User: How can a nanobody grip a surface where lysines and arginines lie among histidines, an aspartate and scattered hydrophobic groups? That is the problem at this site on Abasic site processing protein.

Target: MCGRYTLTVTLDELMVHFYSSLSGSVRHQPRFNISPSQTVLAVINDGVHNRIGPLKWGLIPSWSKDDKTALANARAETLKDKPAFKVPFARKRCLIPADSFFEWKKTEAGKQPMRIMLKSGKLFSMAGLYETWIAPDGQKINSCTIITTTANSLVAGIHHRMPVILSPQDEAVWLNRNIHDPEAALMPLLKPYPAEEMKAYPVPSLVGNARNDVPECIQQLAP

Starting nanobody: QLQLQESGPGLVKPSETLSLTCTVSGGSIDLDDYYWGWIRQPPGKGLEWIGHILSFDRKLYNPSLENRVTISVDTSKNQFSLKLSSVTAADTAVYYCARGLEDADLRDGNEIDYRGQGTLVTVSS

Modelled complex:
């Protein structure tokens, strides 16, 4: 699963990249170890403009009896047929900005966390789905899931799954609310990002504890 | 071939703790990509989800049982376990261990990809 990522850019950089405004009061500081159950920044299109706002990472289906089911990932291969994802795939798509993600490489000594990112070092978007769950007391929880796919040749040396990363052109298609046939237009986008545009390096094991949100989480270790 | 096998006492006295182990063979417990959990079927009733565990700090239990249930994993033995405290006759059931993909909801039995054969546990004096 994709279970850890970083967003170290400024809020202004996000707004420029997505040509977007804020959805209400948004606060952001560099984050070095984002994990499920935490509030994350996401981009949606409201029919006119892109908006950046907070979502809880861990999608709660709208029909759920409680907030206990929280799905951090959705597998691209089956999401169109899953009750939790079918409606969000058709109507409630988002982008989840990141500048890297972590996966753990199995070694003889245990598990080695690896930082995986674009060679350019640039911000990218992971494909996401969102949902609104209404509690019995009427409180709303807005939540999201990250879509995963088969790993490319770079990531496959670390883990067999990766997040779906969208190109800038595909970002706009993913956010478009007026797509006539979402399955035909959108499923082809849910593919592994080109391995030759990505890089990976080992990082300190302290990233394993989600409470460690510090720059040392992205410190490159010697080979 | 991945296989799940339940083991533990078939008879438990009221007020005691029900304890079961699931032994996984033909593969390893992978908490990164799978839910690992327990379901049960009381006599004459449908399946009831007990709970499951996913990667680090992600456990979910049935609210009706959560004060009494603990699920744990021992990766060195390739096993995971169920403990259900303070049992009554209502806890008599066939207990199954199960696996689902990380985007599965084990509350829906159709999303289980591997299940054990089940073990009957009777709660009786």
């Amino acid at each position: 699963m994709c279970g850890r990522y970083t967003l170290t850019v400024t809020l202004d950089e996000l707004m420029v990249h997505f040509y977007s405004s804020l959805s209400g009061s948004v606060r952001h500081q560099p984050r070095f170890n984002i994990s499920p159950s935490q509030t994350v920044l996401a981009v949606i299109n409201d029919g006119v403009h892109n908006r950046i706002g907070p979502l809880k990472w861990g999608l709660i289906p709208s029909w759920s009896k409680d907030d206990k089911t929280a799905l951090a990932n959705a597998r691209a291969e089956t999401l169109k047929d899953k009750p939790a994802f079918k409606v969000p795939f058709a109507r409630k798509r988002c982008l989840i900005p990141a500048d890297s993600f972590f996966e753990w490489k199995k070694t003889e000594a245990g598990k080695q966390p690896m930082r995986i990112m674009l060679k350019s070092g640039k911000l990218f978007s992971m494909a996401g789905l969102y949902e609104t769950w209404i509690a019995p007391d009427g409180q709303k929880i807005n939540s999201c899931t990250i879509i995963t796919t088969t790993a490319n040749s770079l990531v496959a040396g670390i883990h067999h799954r990766m997040p779906v990363i969208l190109s800038p052109q595909d970002e706009a298609v993913w956010l478009n609310r007026n797509i006539h046939d979402p399955e035909a237009a959108l499923m082809p986008l849910l593919k592994p990002y080109p391995a030759e545009e990505m890089k990976a390096y080992p990082v300190p094991s302290l990233v394993g504890n989600a409470r460690n949100d510090v720059p040392e989480c992205i410190q490159q270790l010697a080979p | 071939q991945l296989q799940l096998q339940e083991s533990g006492p078939g008879l438990v006295k009221p007020s005691e703790t029900l304890s079961l182990t699931c032994t996984v063979s033909g593969g390893s417990i992978d908490l990164d990509d799978y839910y690992w959990g327990w379901i049960r079927q009381p006599p004459g009733k449908g399946l009831e989800w007990i709970g499951h565990i996913l990667s680090f700090d992600r456990k979910l239990y049935n609210p009706s049982l959560e004060n009494r249930v603990t699920i744990s994993v021992d990766t060195s033995k390739n096993q995971f376990s169920l403990k259900l405290s303070s049992v009554t006759a209502a806890d008599t059931a066939v207990y199954y261990c199960a696996r689902g993909l990380e985007d599965a909801d084990l509350r829906d039995g159709n999303e289980i990809d591997y299940r054990g054969q089940g073990t009957l546990v009777t709660v009786s004096s």

Reply: Covering a charged group strips away its water, so a binder generally has to offer a polar partner in return while also fitting the surface. The structures and the effect of each change come from computational prediction, not measurement. Numbering runs sequentially along each chain, without an antibody scheme. Each variant is built on the template, the best design so far.

User: What does S28->Q do in the binder's CDR1?

Reply: Predicted affinity stays about the same. Neither serine nor the longer glutamine makes a lasting contact with the target. Binder L54 loses its packing against target M1, at no apparent cost. The template keeps S28.

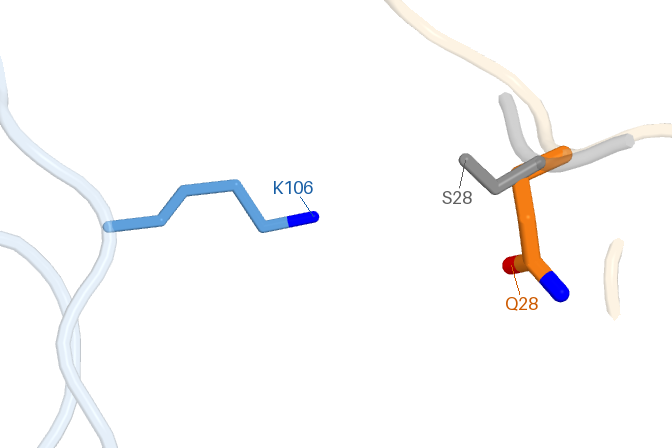
S28->Q is shown with target K106, with the old side chain gray, the new one orange and the target blue. Dashes in these pictures mark polar contacts in a single prediction; a bond that most other predictions lack is treated as absent in the text.

User: And L54->F in CDR2?

Reply: Again, predicted affinity hardly moves. Leucine rests against target M1, whereas phenylalanine finds no steady partner, and binder D33 loses its hydrogen bond to target H160. The leucine contact therefore seems to contribute little. The template is unchanged.

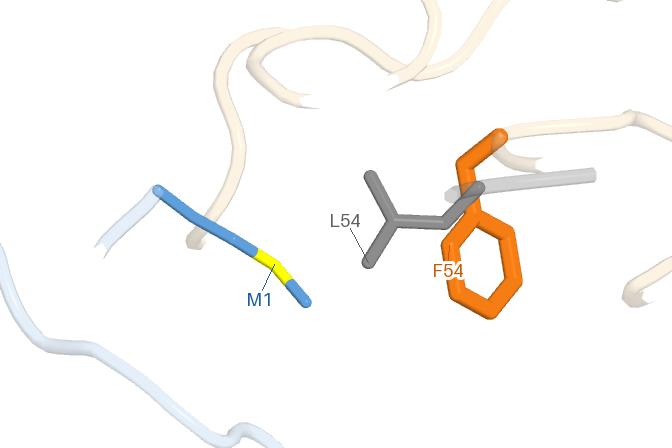
L54->F is shown with target M1.

User: What about L101->P together with E102->L in CDR3?

Reply: Predicted affinity decreases. In the template, L101 lies against target R75, while E102 forms a salt bridge with that arginine and touches target M1. The variant cannot be placed reliably, so its contacts are unknown. Losing the charge or constraining the backbone with proline could each be responsible, and neither change is kept.

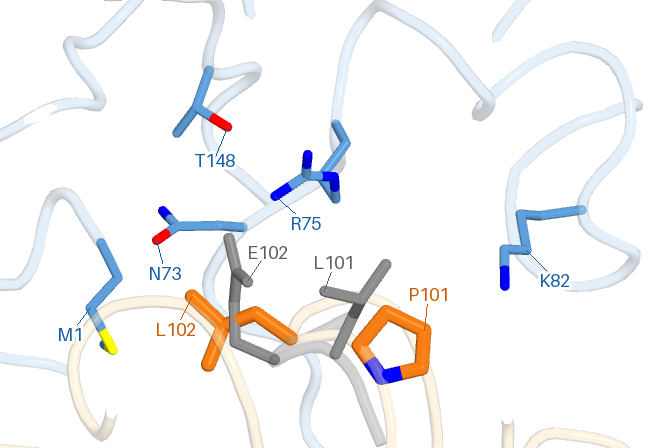
L101->P and E102->L are shown with target M1, N73, R75, K82 and T148.

User: How does D33->Y fare in CDR1?

Reply: It decreases predicted affinity. The aspartate hydrogen-bonds to target H159, H160 and the backbone of M1, and also packs against H160. With tyrosine, no dependable binding arrangement emerges. A bulky ring probably cannot replace a compact carboxylate among these polar partners, and D33 stays.

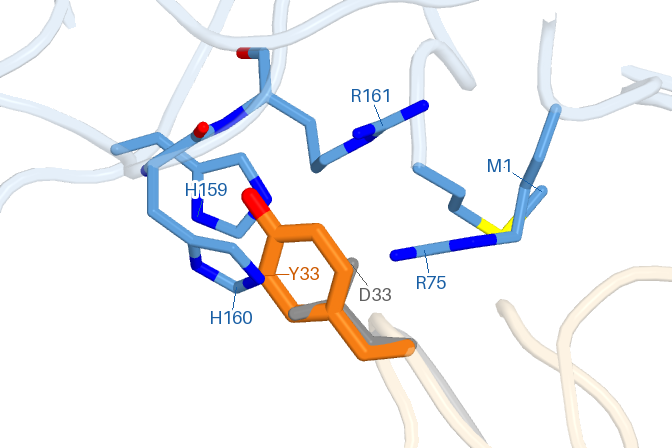
D33->Y is laid onto the earlier design's pose, with target M1, R75, H159, H160 and R161.

User: What happens with L60->Y in CDR2?

Reply: Predicted affinity increases, and this variant becomes the template. Leucine only grazes target K68, while tyrosine brushes both K68 and A70. Binder R58 also gains packing against target M1. A side chain with a polar group may suit this spot better, though such light contacts do not settle the reason.

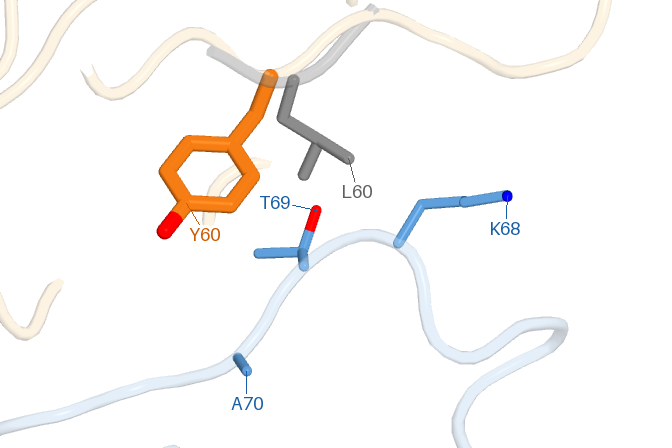
L60->Y is shown with target K68, T69 and A70.

User: And F56->Q, in the same loop?

Reply: Modelled affinity is essentially unchanged. Phenylalanine packs against target W104, and glutamine holds no steady contact, which suggests that this aromatic pairing is dispensable here. The template retains F56.

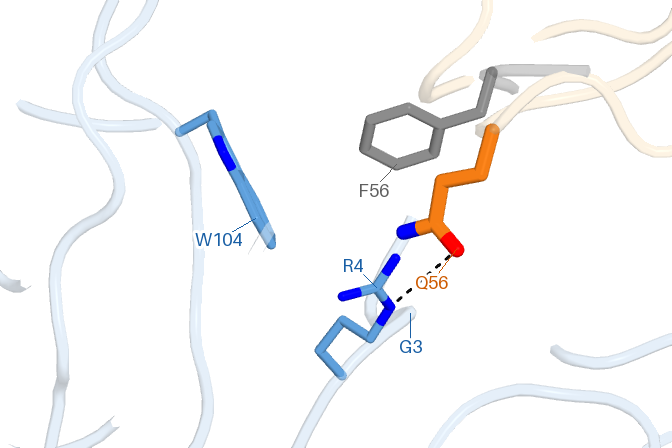
F56->Q is shown with target G3, R4 and W104.

User: What does R107->E do in CDR3?

Reply: Predicted affinity decreases sharply. Arginine forms a salt bridge with target D66, and the variant has no trustworthy placement. Glutamate would bring a negative charge toward another, plausibly turning attraction into repulsion. R107 stays.

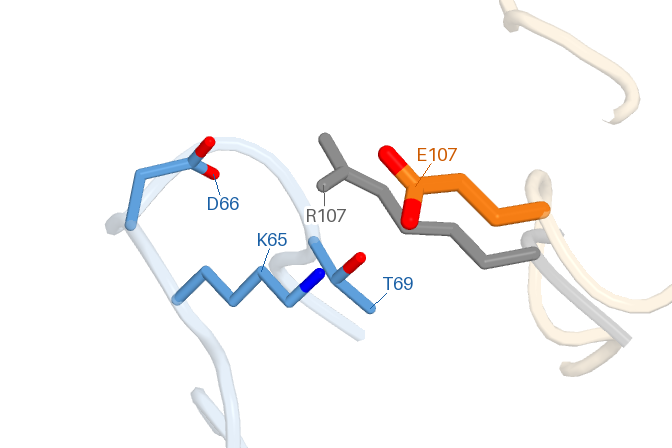
R107->E is shown with target K65, D66 and T69.

User: What about R107->P?

Reply: This also brings a large decrease in predicted affinity, with the binding geometry unresolved, and is dropped. Proline is neutral, so repulsion cannot explain both results. It may distort the loop, but the simplest shared explanation is loss of the positive partner for target D66.

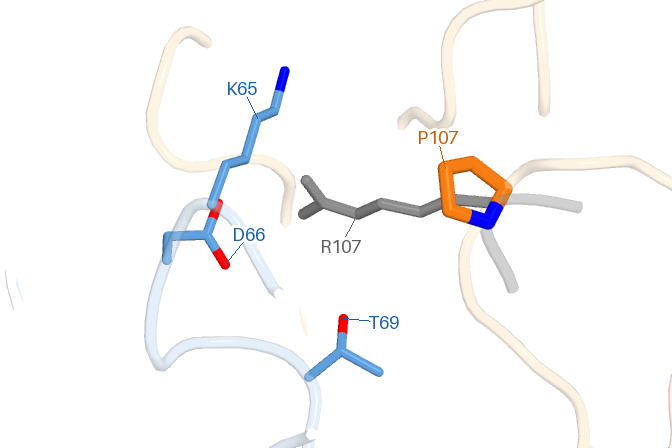
R107->P is shown with target K65, D66 and T69.

User: How does E102->T fare in CDR3?

Reply: Expected affinity decreases steeply, so E102 remains. Glutamate pairs with target R75 and lies against M1, whereas the variant's contacts cannot be assigned. Threonine is shorter and uncharged, so it probably lacks both the reach and the charge for that pairing.

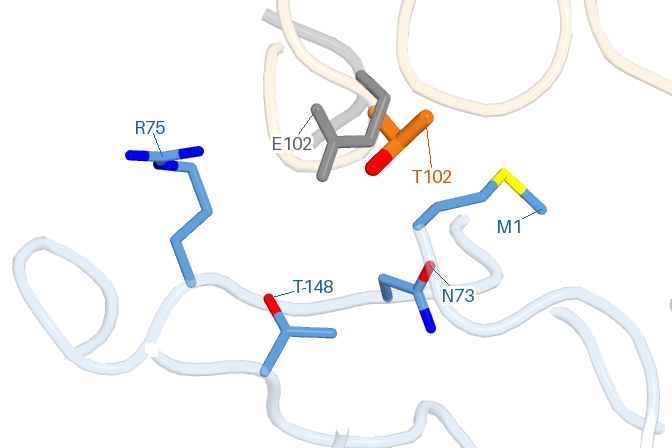
E102->T is shown with target M1, N73, R75 and T148.

User: And D33->E in CDR1 combined with L101->N in CDR3?

Reply: The pair greatly decreases predicted affinity and is discarded. In the template, D33 hydrogen-bonds to target H160 and the M1 backbone, and L101 leans on target R75. The variant has no reliable fit. Glutamate keeps the charge but may overreach, while asparagine gives up hydrophobic surface. Their effects cannot be separated.

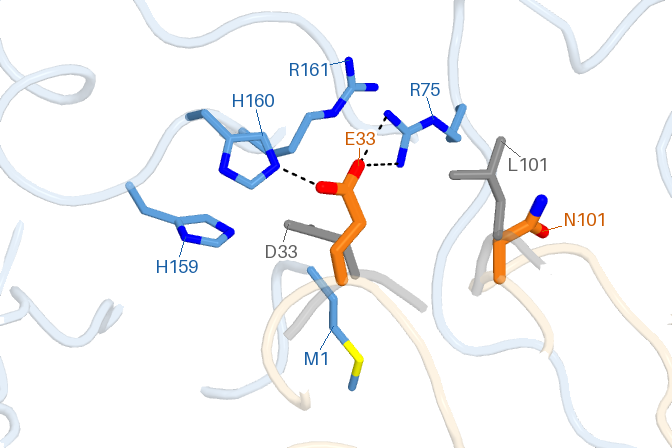
D33->E and L101->N are shown with target M1, R75, H159, H160 and R161.

User: What follows from E102->F?

Reply: Predicted affinity decreases heavily, and the template stands. The variant's position on the target is uncertain, but phenylalanine cannot reproduce glutamate's salt bridge to target R75. With both a small polar residue and a large aromatic one faring badly, the missing charge is the likely common cause.

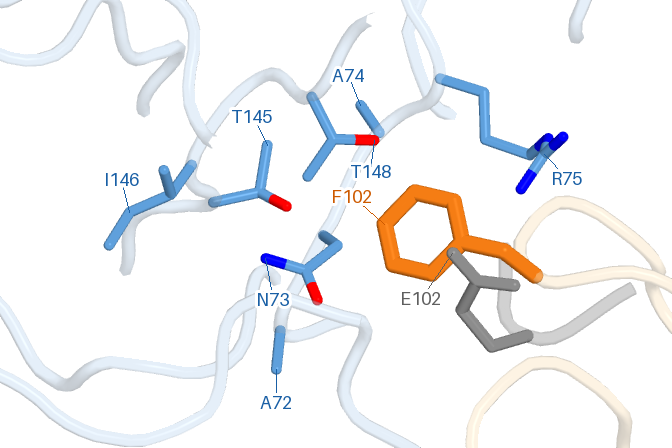
E102->F is laid onto the earlier design's pose, with target residues including N73, A74, R75 and T148.

User: What about D33->G in CDR1 with A104->I in CDR3?

Reply: There is a large decrease in modelled affinity, and neither change is kept. Glycine removes the side chain that engages target M1 and H160. Isoleucine adds bulk where alanine just skims target L71 and K82. No convincing complex emerges, and either change could be responsible.

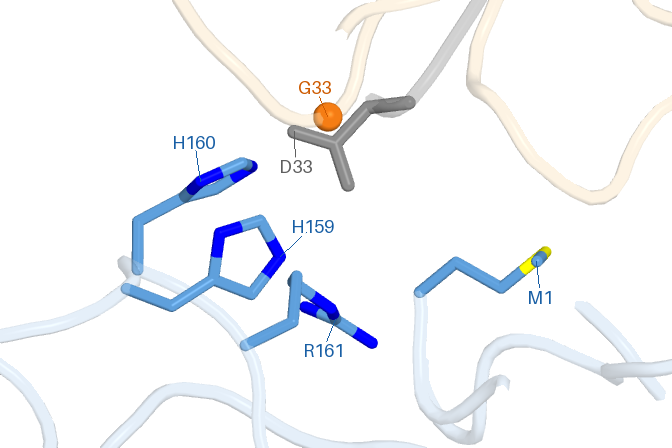
D33->G is shown with target M1, H159, H160 and R161.

User: And D57->G in CDR2 with D108->N in CDR3?

Reply: Together they increase predicted affinity, and both enter the template alongside Y60. Neither aspartate has a steady target contact, nor does the new glycine. N108 lightly touches target P83, while binder R58 loses its packing on target M1. These contacts do not explain the gain. Shedding unpaired charges or altering loop shape might help, but neither change can be credited alone.

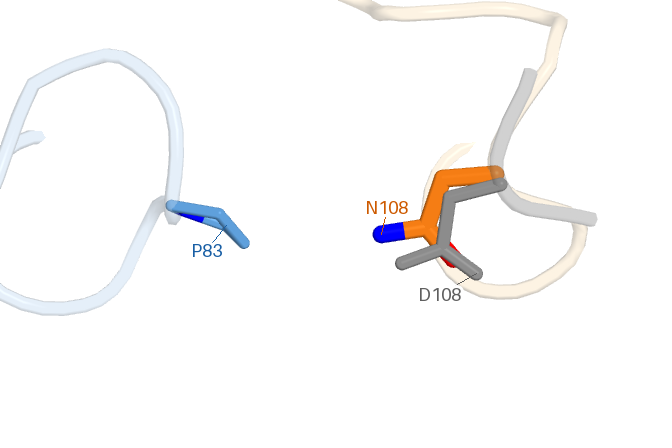
D108->N is shown with target P83.

User: What does R58->W do in CDR2?

Reply: Predicted affinity decreases sharply, so R58 stays. In this template the arginine lies against target P36, and with tryptophan the binder cannot be positioned with confidence. A broad, rigid ring may not fit where a flexible, charged chain does.

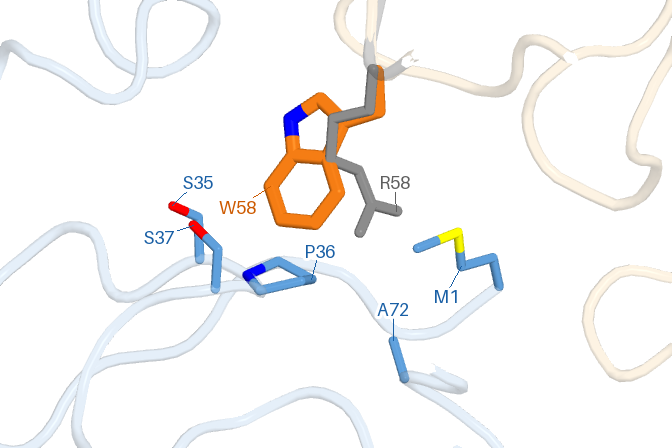
R58->W is shown with target M1, S35, P36, S37 and A72.

User: How about A104->Y in CDR3?

Reply: It greatly decreases expected affinity and is not carried forward. Alanine makes only glancing contact with target L71 and K82, and the variant's contacts are unresolved. There may be little room here, which would also fit the earlier variant containing isoleucine.

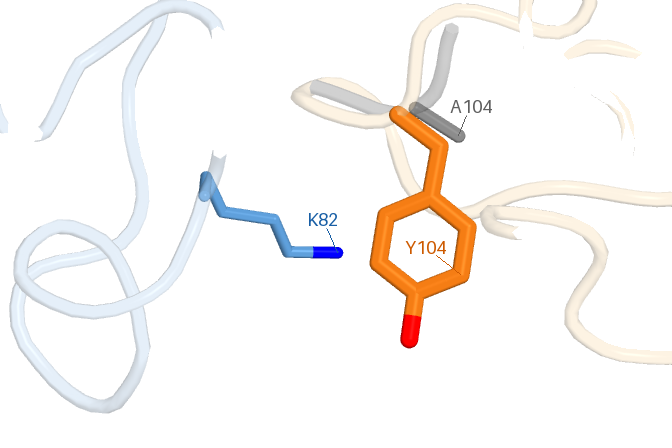
A104->Y is shown with target K82.

User: What happens with Y60->S in CDR2?

Reply: Predicted affinity increases, and S60 joins the template. Tyrosine packs against target K68, whereas serine hydrogen-bonds to that residue's backbone. Binder E66, in the framework, also gains a salt bridge with K68. The smaller side chain plausibly lets this target loop settle closer to the nanobody.

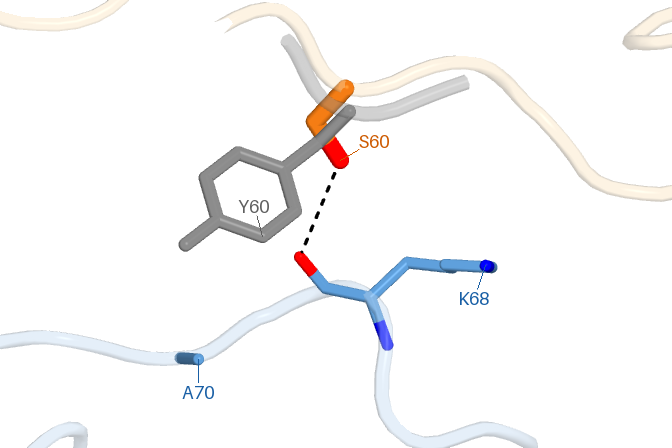
Y60->S is shown with target K68 and A70.

User: And L54->Y with S60->Y, both in CDR2?

Reply: Predicted affinity decreases, leaving the template as it is. Y54 gains packing against target M1, where L54 has no steady contact in this template. However, Y60 trades serine's hydrogen bond for a faint touch on target K68, which also loses its contacts with binder W49 and E66. Given the preceding variant, restoring Y60 is the likely cost, though the effect of Y54 alone is unknown.

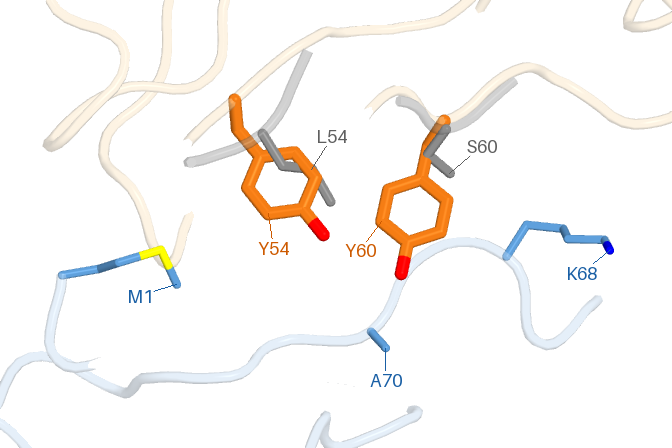
L54->Y and S60->Y are shown with target M1, K68 and A70.

User: Which design comes out best overall?

Reply: It is the one carrying D57->G, L60->S and D108->N: QLQLQESGPGLVKPSETLSLTCTVSGGSIDLDDYYWGWIRQPPGKGLEWIGHILSFGRKSYNPSLENRVTISVDTSKNQFSLKLSSVTAADTAVYYCARGLEDADLRNGNEIDYRGQGTLVTVSS

Its predicted affinity is far higher than the starting design's, and its modelled interface is moderately confident.

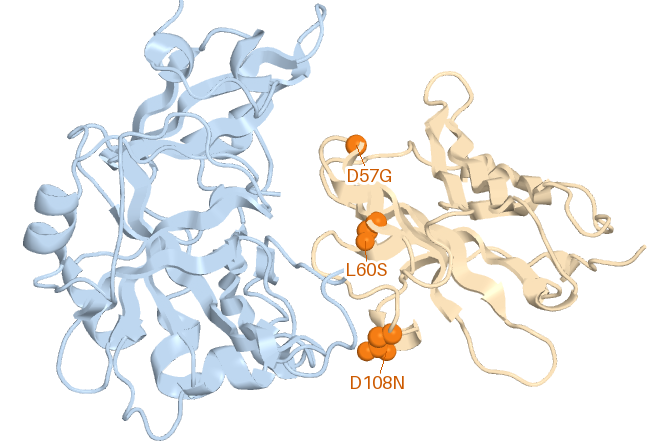
The whole final complex is shown with the target pale blue, the binder pale orange and the side chains that differ from the start as orange spheres.

User: What does this target want from a binder?

Reply: The predictions favor matched charges in CDR3: glutamate at 102 for target R75 and arginine at 107 for target D66. They also favor aspartate at 33 beside target H160, arginine at 58 against target P36, and a small residue such as alanine at 104. At 60, serine does best of those tried, bonding to the backbone of target K68 while framework W49, P63 and E66 gather around that lysine.

Binder L101 packs on target R75, but is never changed alone. Binder D103 and E111 pair with target K82, and binder D32 with target K111, though no variant tests their importance.

Positions 28, 54 and 56 tolerate the single changes tried, and the unpaired aspartates at 57 and 108 are better replaced, at least together. The predictions argue against removing the charges at 102 and 107, and against placing bulky aromatic rings at 33, 58 or 104.